# Fitting a nanobody to an acidic helical face of MobA

The site posed a problem of mixed chemistry. Its helices carried many carboxylates, a few basic side chains and some exposed hydrocarbon, and a binder covering such a surface has to compensate for the water it strips from the charged groups. The target was the molybdopterin-guanine dinucleotide biosynthesis protein MobA from Actinomycetota, possibly a single domain of it.

Target sequence: METWIDELAGALGEEPLLPEEVDTLLGTARDVAHRVERRITPLSTFLLGAAVGRREAAGTGRAEALAETLDTLRDKLPETPAG

Starting nanobody: QVQLQESGGGLVQPGGSLRLSCAASGFTFSDYRMSWVRQAPGEGREWVSSISAVLPLTYYADSVKGRFTIARDNVKNTLYLLMDSLKSDDTAVYYCARTRGSTGEPTSWGQGTQVTVSS

Structure prediction before any mutation:
């Protein structure tokens, strides 16, 4: 998985994902799948990536761009059910 | 309902230290960017520090960089502000705020805790 995703990043001209980015993105994706719908997960990650890229193009550093977009996505998630 | 409860304020001498805490309930704490904002008597509110929800990136106002440290514990649903090298200019009511990730705009805040720095 990580090897293939690193090769994809290279093919797209992107830097490889850092381990904490992988963990955070997978955790957020799981939350979207469970708290919204599984089929929405890949759509949400596409939107996230586009928003990160636009911020970087405007001069925001990668870590800040990702943190800001994750904060935005997460504050829209439905609350988890009790129990 | 969203509840934010600050504590840890008090009277301290210049150069001293305090640790503020903010207990959060009524929402999924780990989903939100959190901030500290302060208000001195007769002044407007001044943003102090923010921390991202899950990718722990921290931000500080220039006036507190190097002296204050923001932290969060998503297991305990608690936000912290560690204040060192306190100055009289730091005297204010300190508020914990739940903030909108894209704008930094507060959506909820607590009652505040008083910090007084005087000789």
């Amino acid at each position: 998985m990580e090897t293939w995703i690193d090769e994809l990043a290279g093919a797209l001209g992107e830097e490889p994902l850092l381990p904490e980015e992988v963990d955070t993105l997978l955790g957020t994706a799981r939350d979207v799948a469970h708290r919204v719908e599984r089929r929405i997960t890949p759509l949400s990650t596409f939107l996230l990536g586009a928003a990160v890229g636009r911020r970087e193009a405007a001069g925001t550093g990668r870590a800040e761009a990702l943190a800001e977009t994750l904060d935005t996505l997460r504050d829209k998630l439905p609350e988890t059910p009790a129990g | 309902q969203v509840q934010l409860q600050e504590s840890g304020g008090g009277l301290v001498q210049p150069g001293g230290s305090l640790r503020l805490s903010c207990a959060a309930s009524g929402f999924t704490f780990s989903d939100y960017r959190m901030s500290w904002v302060r208000q001195a008597p007769g002044e407007g509110r001044e943003w102090v520090s923010s921390i991202s929800a899950v990718l722990p990136l921290t931000y500080y106002a220039d006036s507190v960089k190097g002296r204050f440290t923001i932290a969060r514990d998503n297991v305990k649903n608690t936000l912290y502000l560690l204040m060192d090298s306190l100055k009289s200019d730091d005297t204010a009511v300190y508020y914990c705020a739940r903030t909108r990730g894209s704008t930094g705009e507060p959506t909820s805040w607590g009652q505040g805790t008083q910090v007084t720095v005087s000789s």

All structures were computed, and the changes in binding are predictions drawn from the modelled interfaces, not measurements. Numbering is sequential along each chain and follows no antibody scheme. Each round made substitutions in the parent sequence, the best nanobody up to that point, and was judged against it.

## Round 1: S52T and G104K

S52T with G104K was flagged for a large gain in predicted affinity. In CDR2, serine had only grazed target A67 and D71, whereas threonine packed against both. In CDR3, lysine replaced a glycine with no steady contact and formed a salt bridge to target E68, while binder R33 gained bridges to E68 and D71. Either packing or charge pairing could have been responsible, and both substitutions were kept.

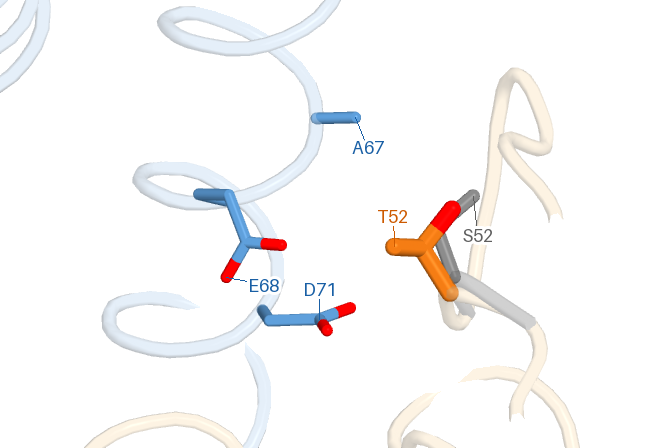
S52T beside target A67, E68 and D71, with the old side chain gray, the new one orange and target residues blue. Throughout, dashed lines are the polar contacts of just the one model drawn; the description keeps to bonds found in a majority of the models.

## Round 2: T52L

What T52L did to predicted binding was reduce it sharply. Threonine had rested on target A67 and D71, but the leucine variant could not be placed reliably. With no new contacts to inspect, I could only infer that the longer side chain did not fit against the helix.

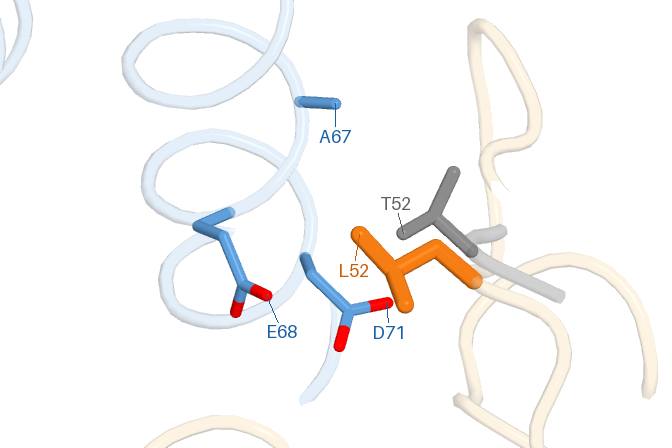
T52L with target A67, E68 and D71.

## Round 3: T28M and L55S

Once T28M and L55S were in the sequence, computed affinity was much lower. Leucine had spanned target E20, T24, L66, A67 and L70, whereas serine reached only T24. Methionine gave up the hydrogen bonds to target E79 and lay against target T80. I suspected the lost hydrophobic packing, although the two effects were not separated.

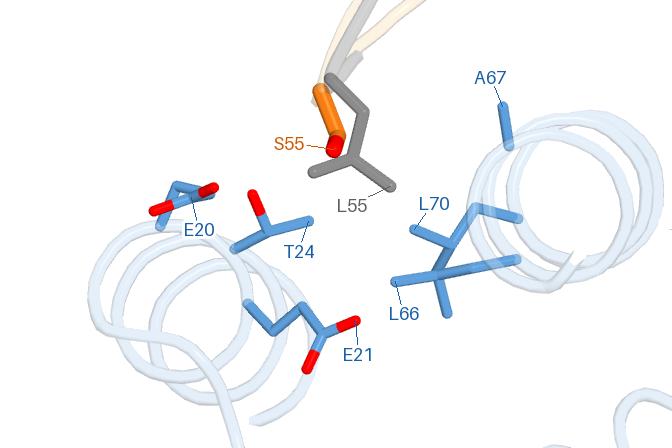
L55S among target E20, E21, T24, L66, A67 and L70.

## Round 4: L57Y

L57Y came out as a probable improvement in modelled binding. Leucine had packed on target E64 and A67; tyrosine lay on A63 and E64. Binder Y59 gained packing and a hydrogen bond with target E64, and binder S102 a hydrogen bond to target D75, though some packing was lost elsewhere. The ring may have helped seat its neighbour, and it joined the parent sequence.

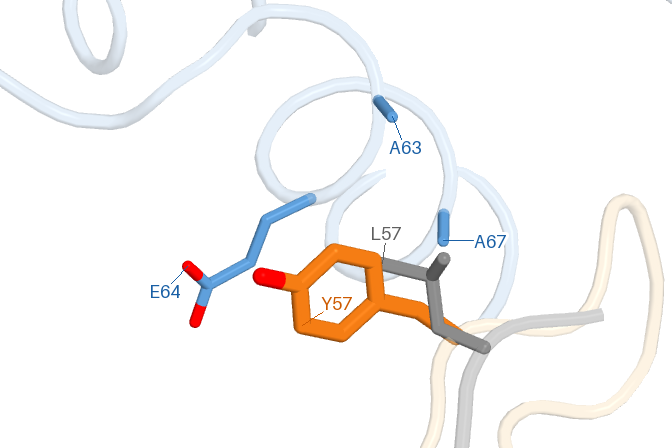
L57Y with target A63, E64 and A67.

## Round 5: T103S and P106F

With T103S and P106F in place, predicted binding stayed about level. Neither CDR3 position held a steady target contact before or after. Binder D31 gained packing on target R74, while binder S102 lost its backbone hydrogen bond to target D75. The pair was not kept.

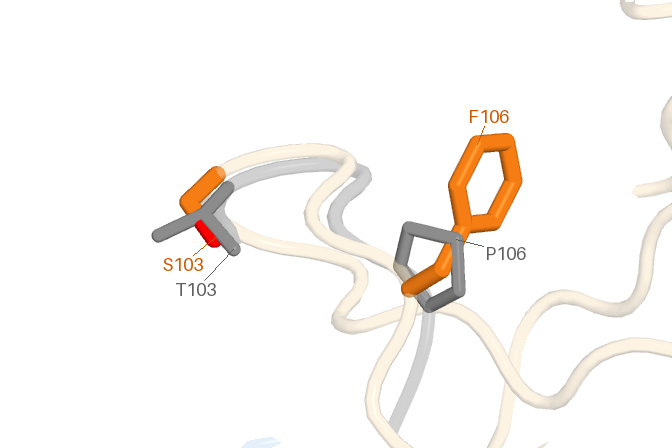
T103S and P106F, with no target residue close enough to draw.

## Round 6: R33I, L55I and Y57V

For the R33I, L55I and Y57V variant, expected affinity fell far below that of the parent sequence. No dependable bound structure emerged. Isoleucine could not replace arginine's salt bridges to target E68 and D71, and the other substitutions reshaped side chains that had covered the target's L66/L70 patch and A63/E64. Any of the three could have contributed.

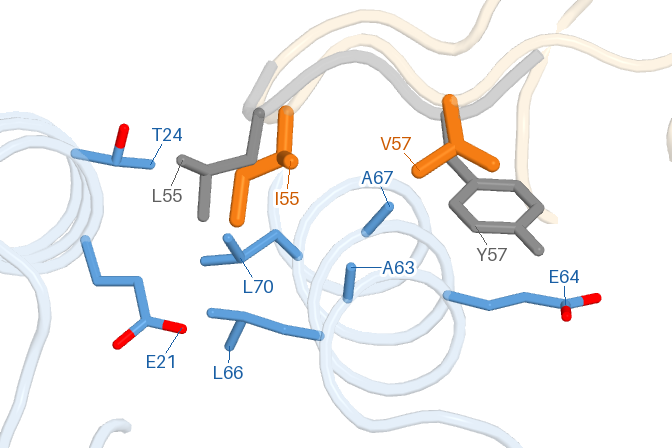
L55I and Y57V with target E21, T24, A63, E64, L66, A67 and L70.

## Round 7: V54W and L55I

V54W with L55I was flagged for a large loss of predicted affinity. Tryptophan kept valine's contacts with target T24 and R74 but exchanged L70 for target T28. Isoleucine lost target E20 and E21 and picked up A67. Backbone hydrogen bonds from binder S30 to target R74 and binder S102 to target D75 also disappeared, suggesting that the new shapes disturbed neighbouring loops.

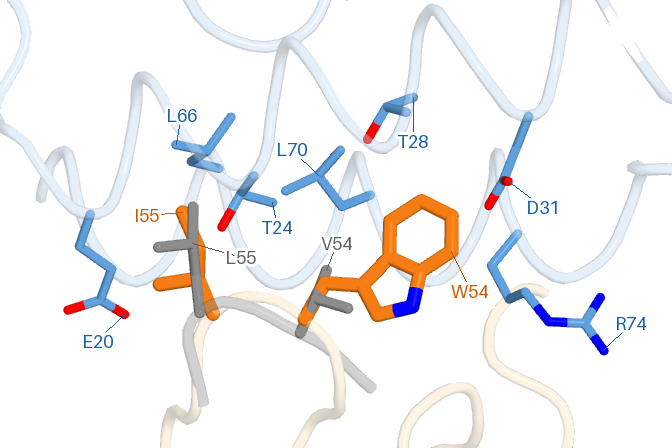
V54W and L55I with target E20, T24, T28, L66, L70 and R74.

## Round 8: T103S

T103S alone did essentially nothing to computed binding. Neither threonine nor serine engaged the target steadily, so the methyl group seemed dispensable. Binder S102 again lost its backbone hydrogen bond to target D75 at no evident cost, and the parent sequence stood.

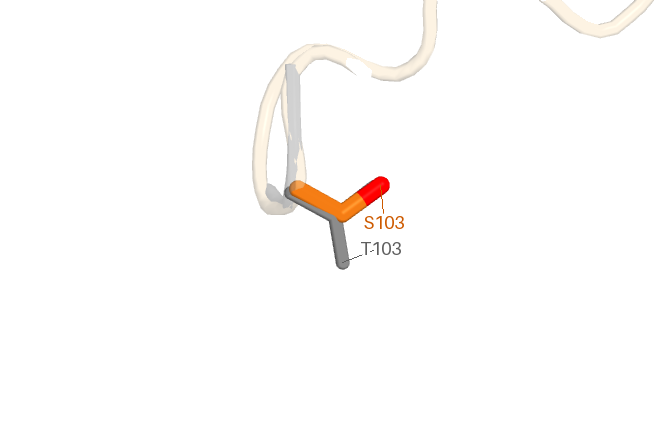
T103S, with no target residue near enough to show.

## Round 9: T99V, P106F and T107I

Once T99V, P106F and T107I were introduced, predicted affinity was higher. None of these positions made a steady target contact in either form, so direct contacts did not explain the gain. Elsewhere, binder D31 gained packing on target R74, and target D75 gained packing from binder Y32 and a backbone hydrogen bond from binder G101. The more hydrophobic residues may together have steadied CDR3. All three were carried forward.

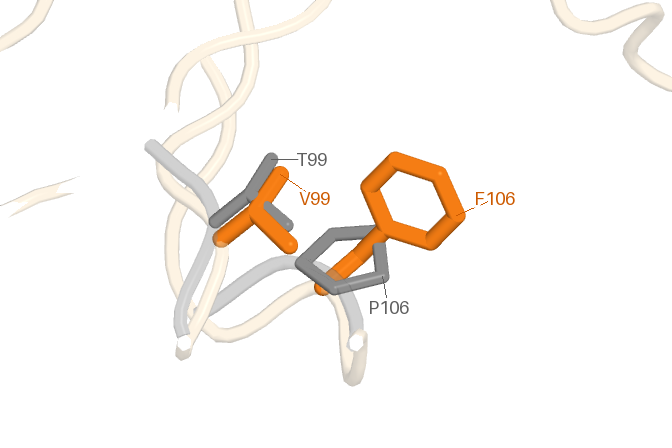
T99V and P106F, with no target residue within drawing range.

## Round 10: T28D and T52Y

T28D with T52Y registered as a probable severe impairment of modelled binding. Aspartate turned a marginal contact into a salt bridge with target R35 and hydrogen bonds to target T80. Tyrosine kept target A67 and D71 and added packing and a hydrogen bond with E68. However, binder Y59 let go of target E64, and binder L55 of target E21. The ring may have made its contacts by displacing the rest of CDR2.

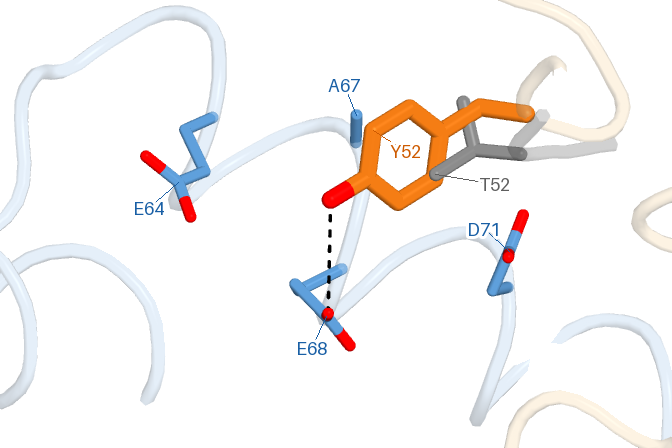
T52Y with target E64, A67, E68 and D71.

## Round 11: D31W

With D31W in the binder's CDR1, predicted binding fell. Aspartate had formed salt bridges to target R35 and R74, a basic spot on this acidic face. Tryptophan packed against both arginines, but that apparently did not repay the loss of charge pairing.

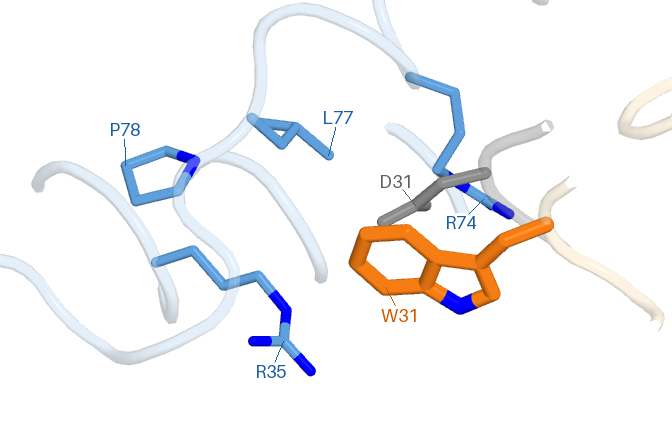
D31W with target R35, R74, L77 and P78.

## Round 12: D31L

For the D31L variant, computed affinity dropped steeply relative to the parent sequence. Leucine forfeited the same salt bridges and packed only on target R74. Both substitutions pointed to the value of the carboxylate, and tryptophan's reach to target R35 may explain its milder penalty.

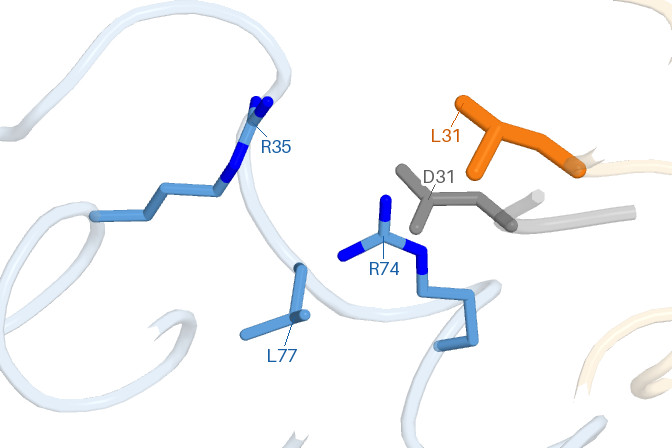
D31L with target R35, R74 and L77.

## Round 13: T52Y and R100K

T52Y with R100K drew a flag for a large predicted affinity loss. Lysine packed on target D75 as arginine had. Tyrosine again hydrogen-bonded to target E68, while binder Y59 lost its own bond to that glutamate and binder L55 lost target E21. The tyrosine, shared with round 10, was the likelier cause, though neither round isolated it.

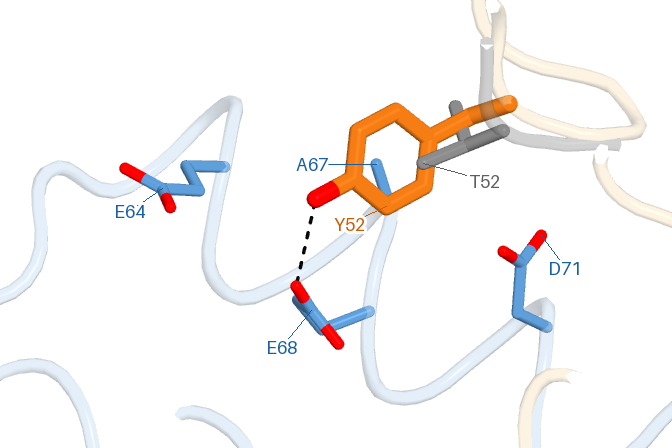
T52Y beside target E64, A67, E68 and D71.

## Round 14: T52F

The effect of T52F on modelled binding was to reduce it greatly. Phenylalanine added target E68 to threonine's contacts, but binder R33 lost its salt bridge to E68, binder Y59 its hydrogen bond to target E64, and binder L55 its packing on target E21. Here a ring at position 52 was enough on its own, which supported crowding as the explanation for leucine and tyrosine too.

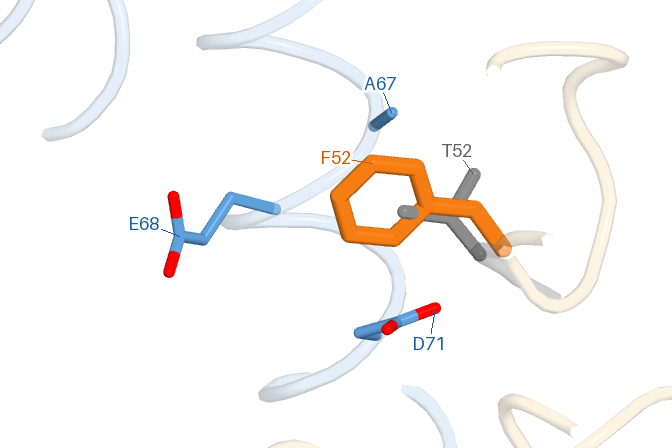
T52F with target A67, E68 and D71.

## Round 15: R33K, L55I and G101A

Once R33K, L55I and G101A were in, expected affinity was far lower. Lysine bridged only target E68, where arginine's broader guanidinium had also reached D71. Isoleucine again traded target E20 and E21 for A67. Alanine kept the backbone hydrogen bond to target D75 and added packing on D71. The lost reach at positions 33 and 55 seemed the likeliest cost, but the shares could not be assigned.

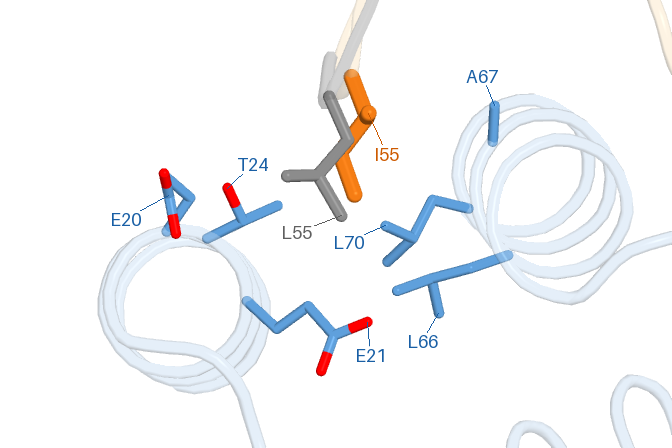
L55I among target E20, E21, T24, L66, A67 and L70.

## Round 16: T28W, G101R and S102R

T28W, G101R and S102R amounted to a probable major impairment of predicted binding. Tryptophan packed on target E79, which threonine had only brushed. Binder R101 bridged target E68 but sat near target R55, and binder K104 lost its own bridge to E68. Binder R102 approached target K76, and the hydrogen bonds from positions 101 and 102 to target D75 were gone. Repulsion and lost hydrogen bonding plausibly outweighed the new salt bridge.

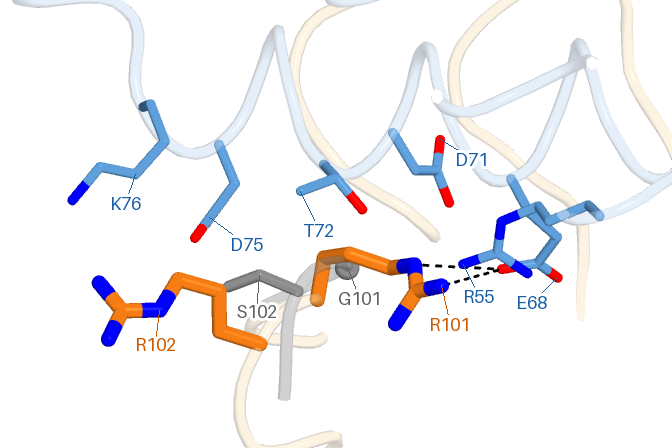
G101R and S102R with target R55, E68, D71, T72, D75 and K76.

## The design with S52T, L57Y, T99V, G104K, P106F and T107I

The best design came from round 9 and included the substitutions of rounds 1 and 4. Its interface was modelled with confidence, and its predicted binding was far better than the starting nanobody's.

Final sequence: QVQLQESGGGLVQPGGSLRLSCAASGFTFSDYRMSWVRQAPGEGREWVSSITAVLPYTYYADSVKGRFTIARDNVKNTLYLLMDSLKSDDTAVYYCARVRGSTKEFISWGQGTQVTVSS

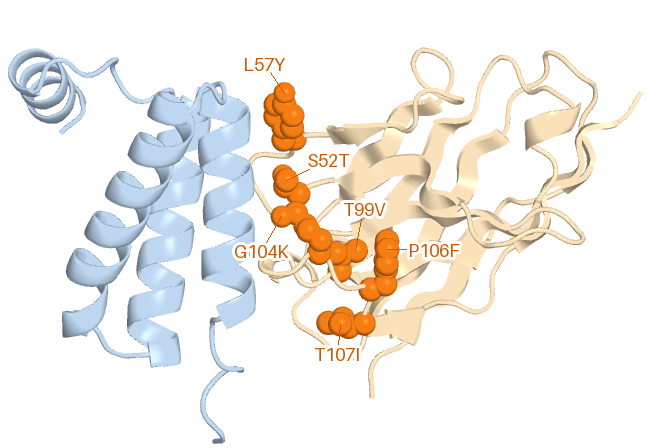
The whole final complex, with the target pale blue, the binder pale orange and side chains that differ from the start as orange spheres.

## What this target wanted from a binder

The predictions favored charges with specific partners: binder D31 against target R35 and R74, binder R33 across target E68 and D71, and binder K104 beside E68. Only the aspartate was tested on its own.

In the binder's CDR2, they favored a compact threonine at 52 against target A67 and D71, and tyrosine at 57 over target A63 and E64, with binder Y59 hydrogen-bonding alongside. Binder V54 and L55 covered the patch around target T24, L66 and L70, and every variant altering them fared badly, though always with several substitutions at once. In CDR3, the best design kept small G101 and S102 hydrogen-bonded to target D75, with hydrophobic residues at 99, 106 and 107 favored as a group.

The predictions argued against bulk at binder position 52, hydrophobic replacements at 31 and, less certainly, replacing R33 or putting arginines at 101 and 102. New contacts were a poor bargain when the surrounding residues had to give up their own.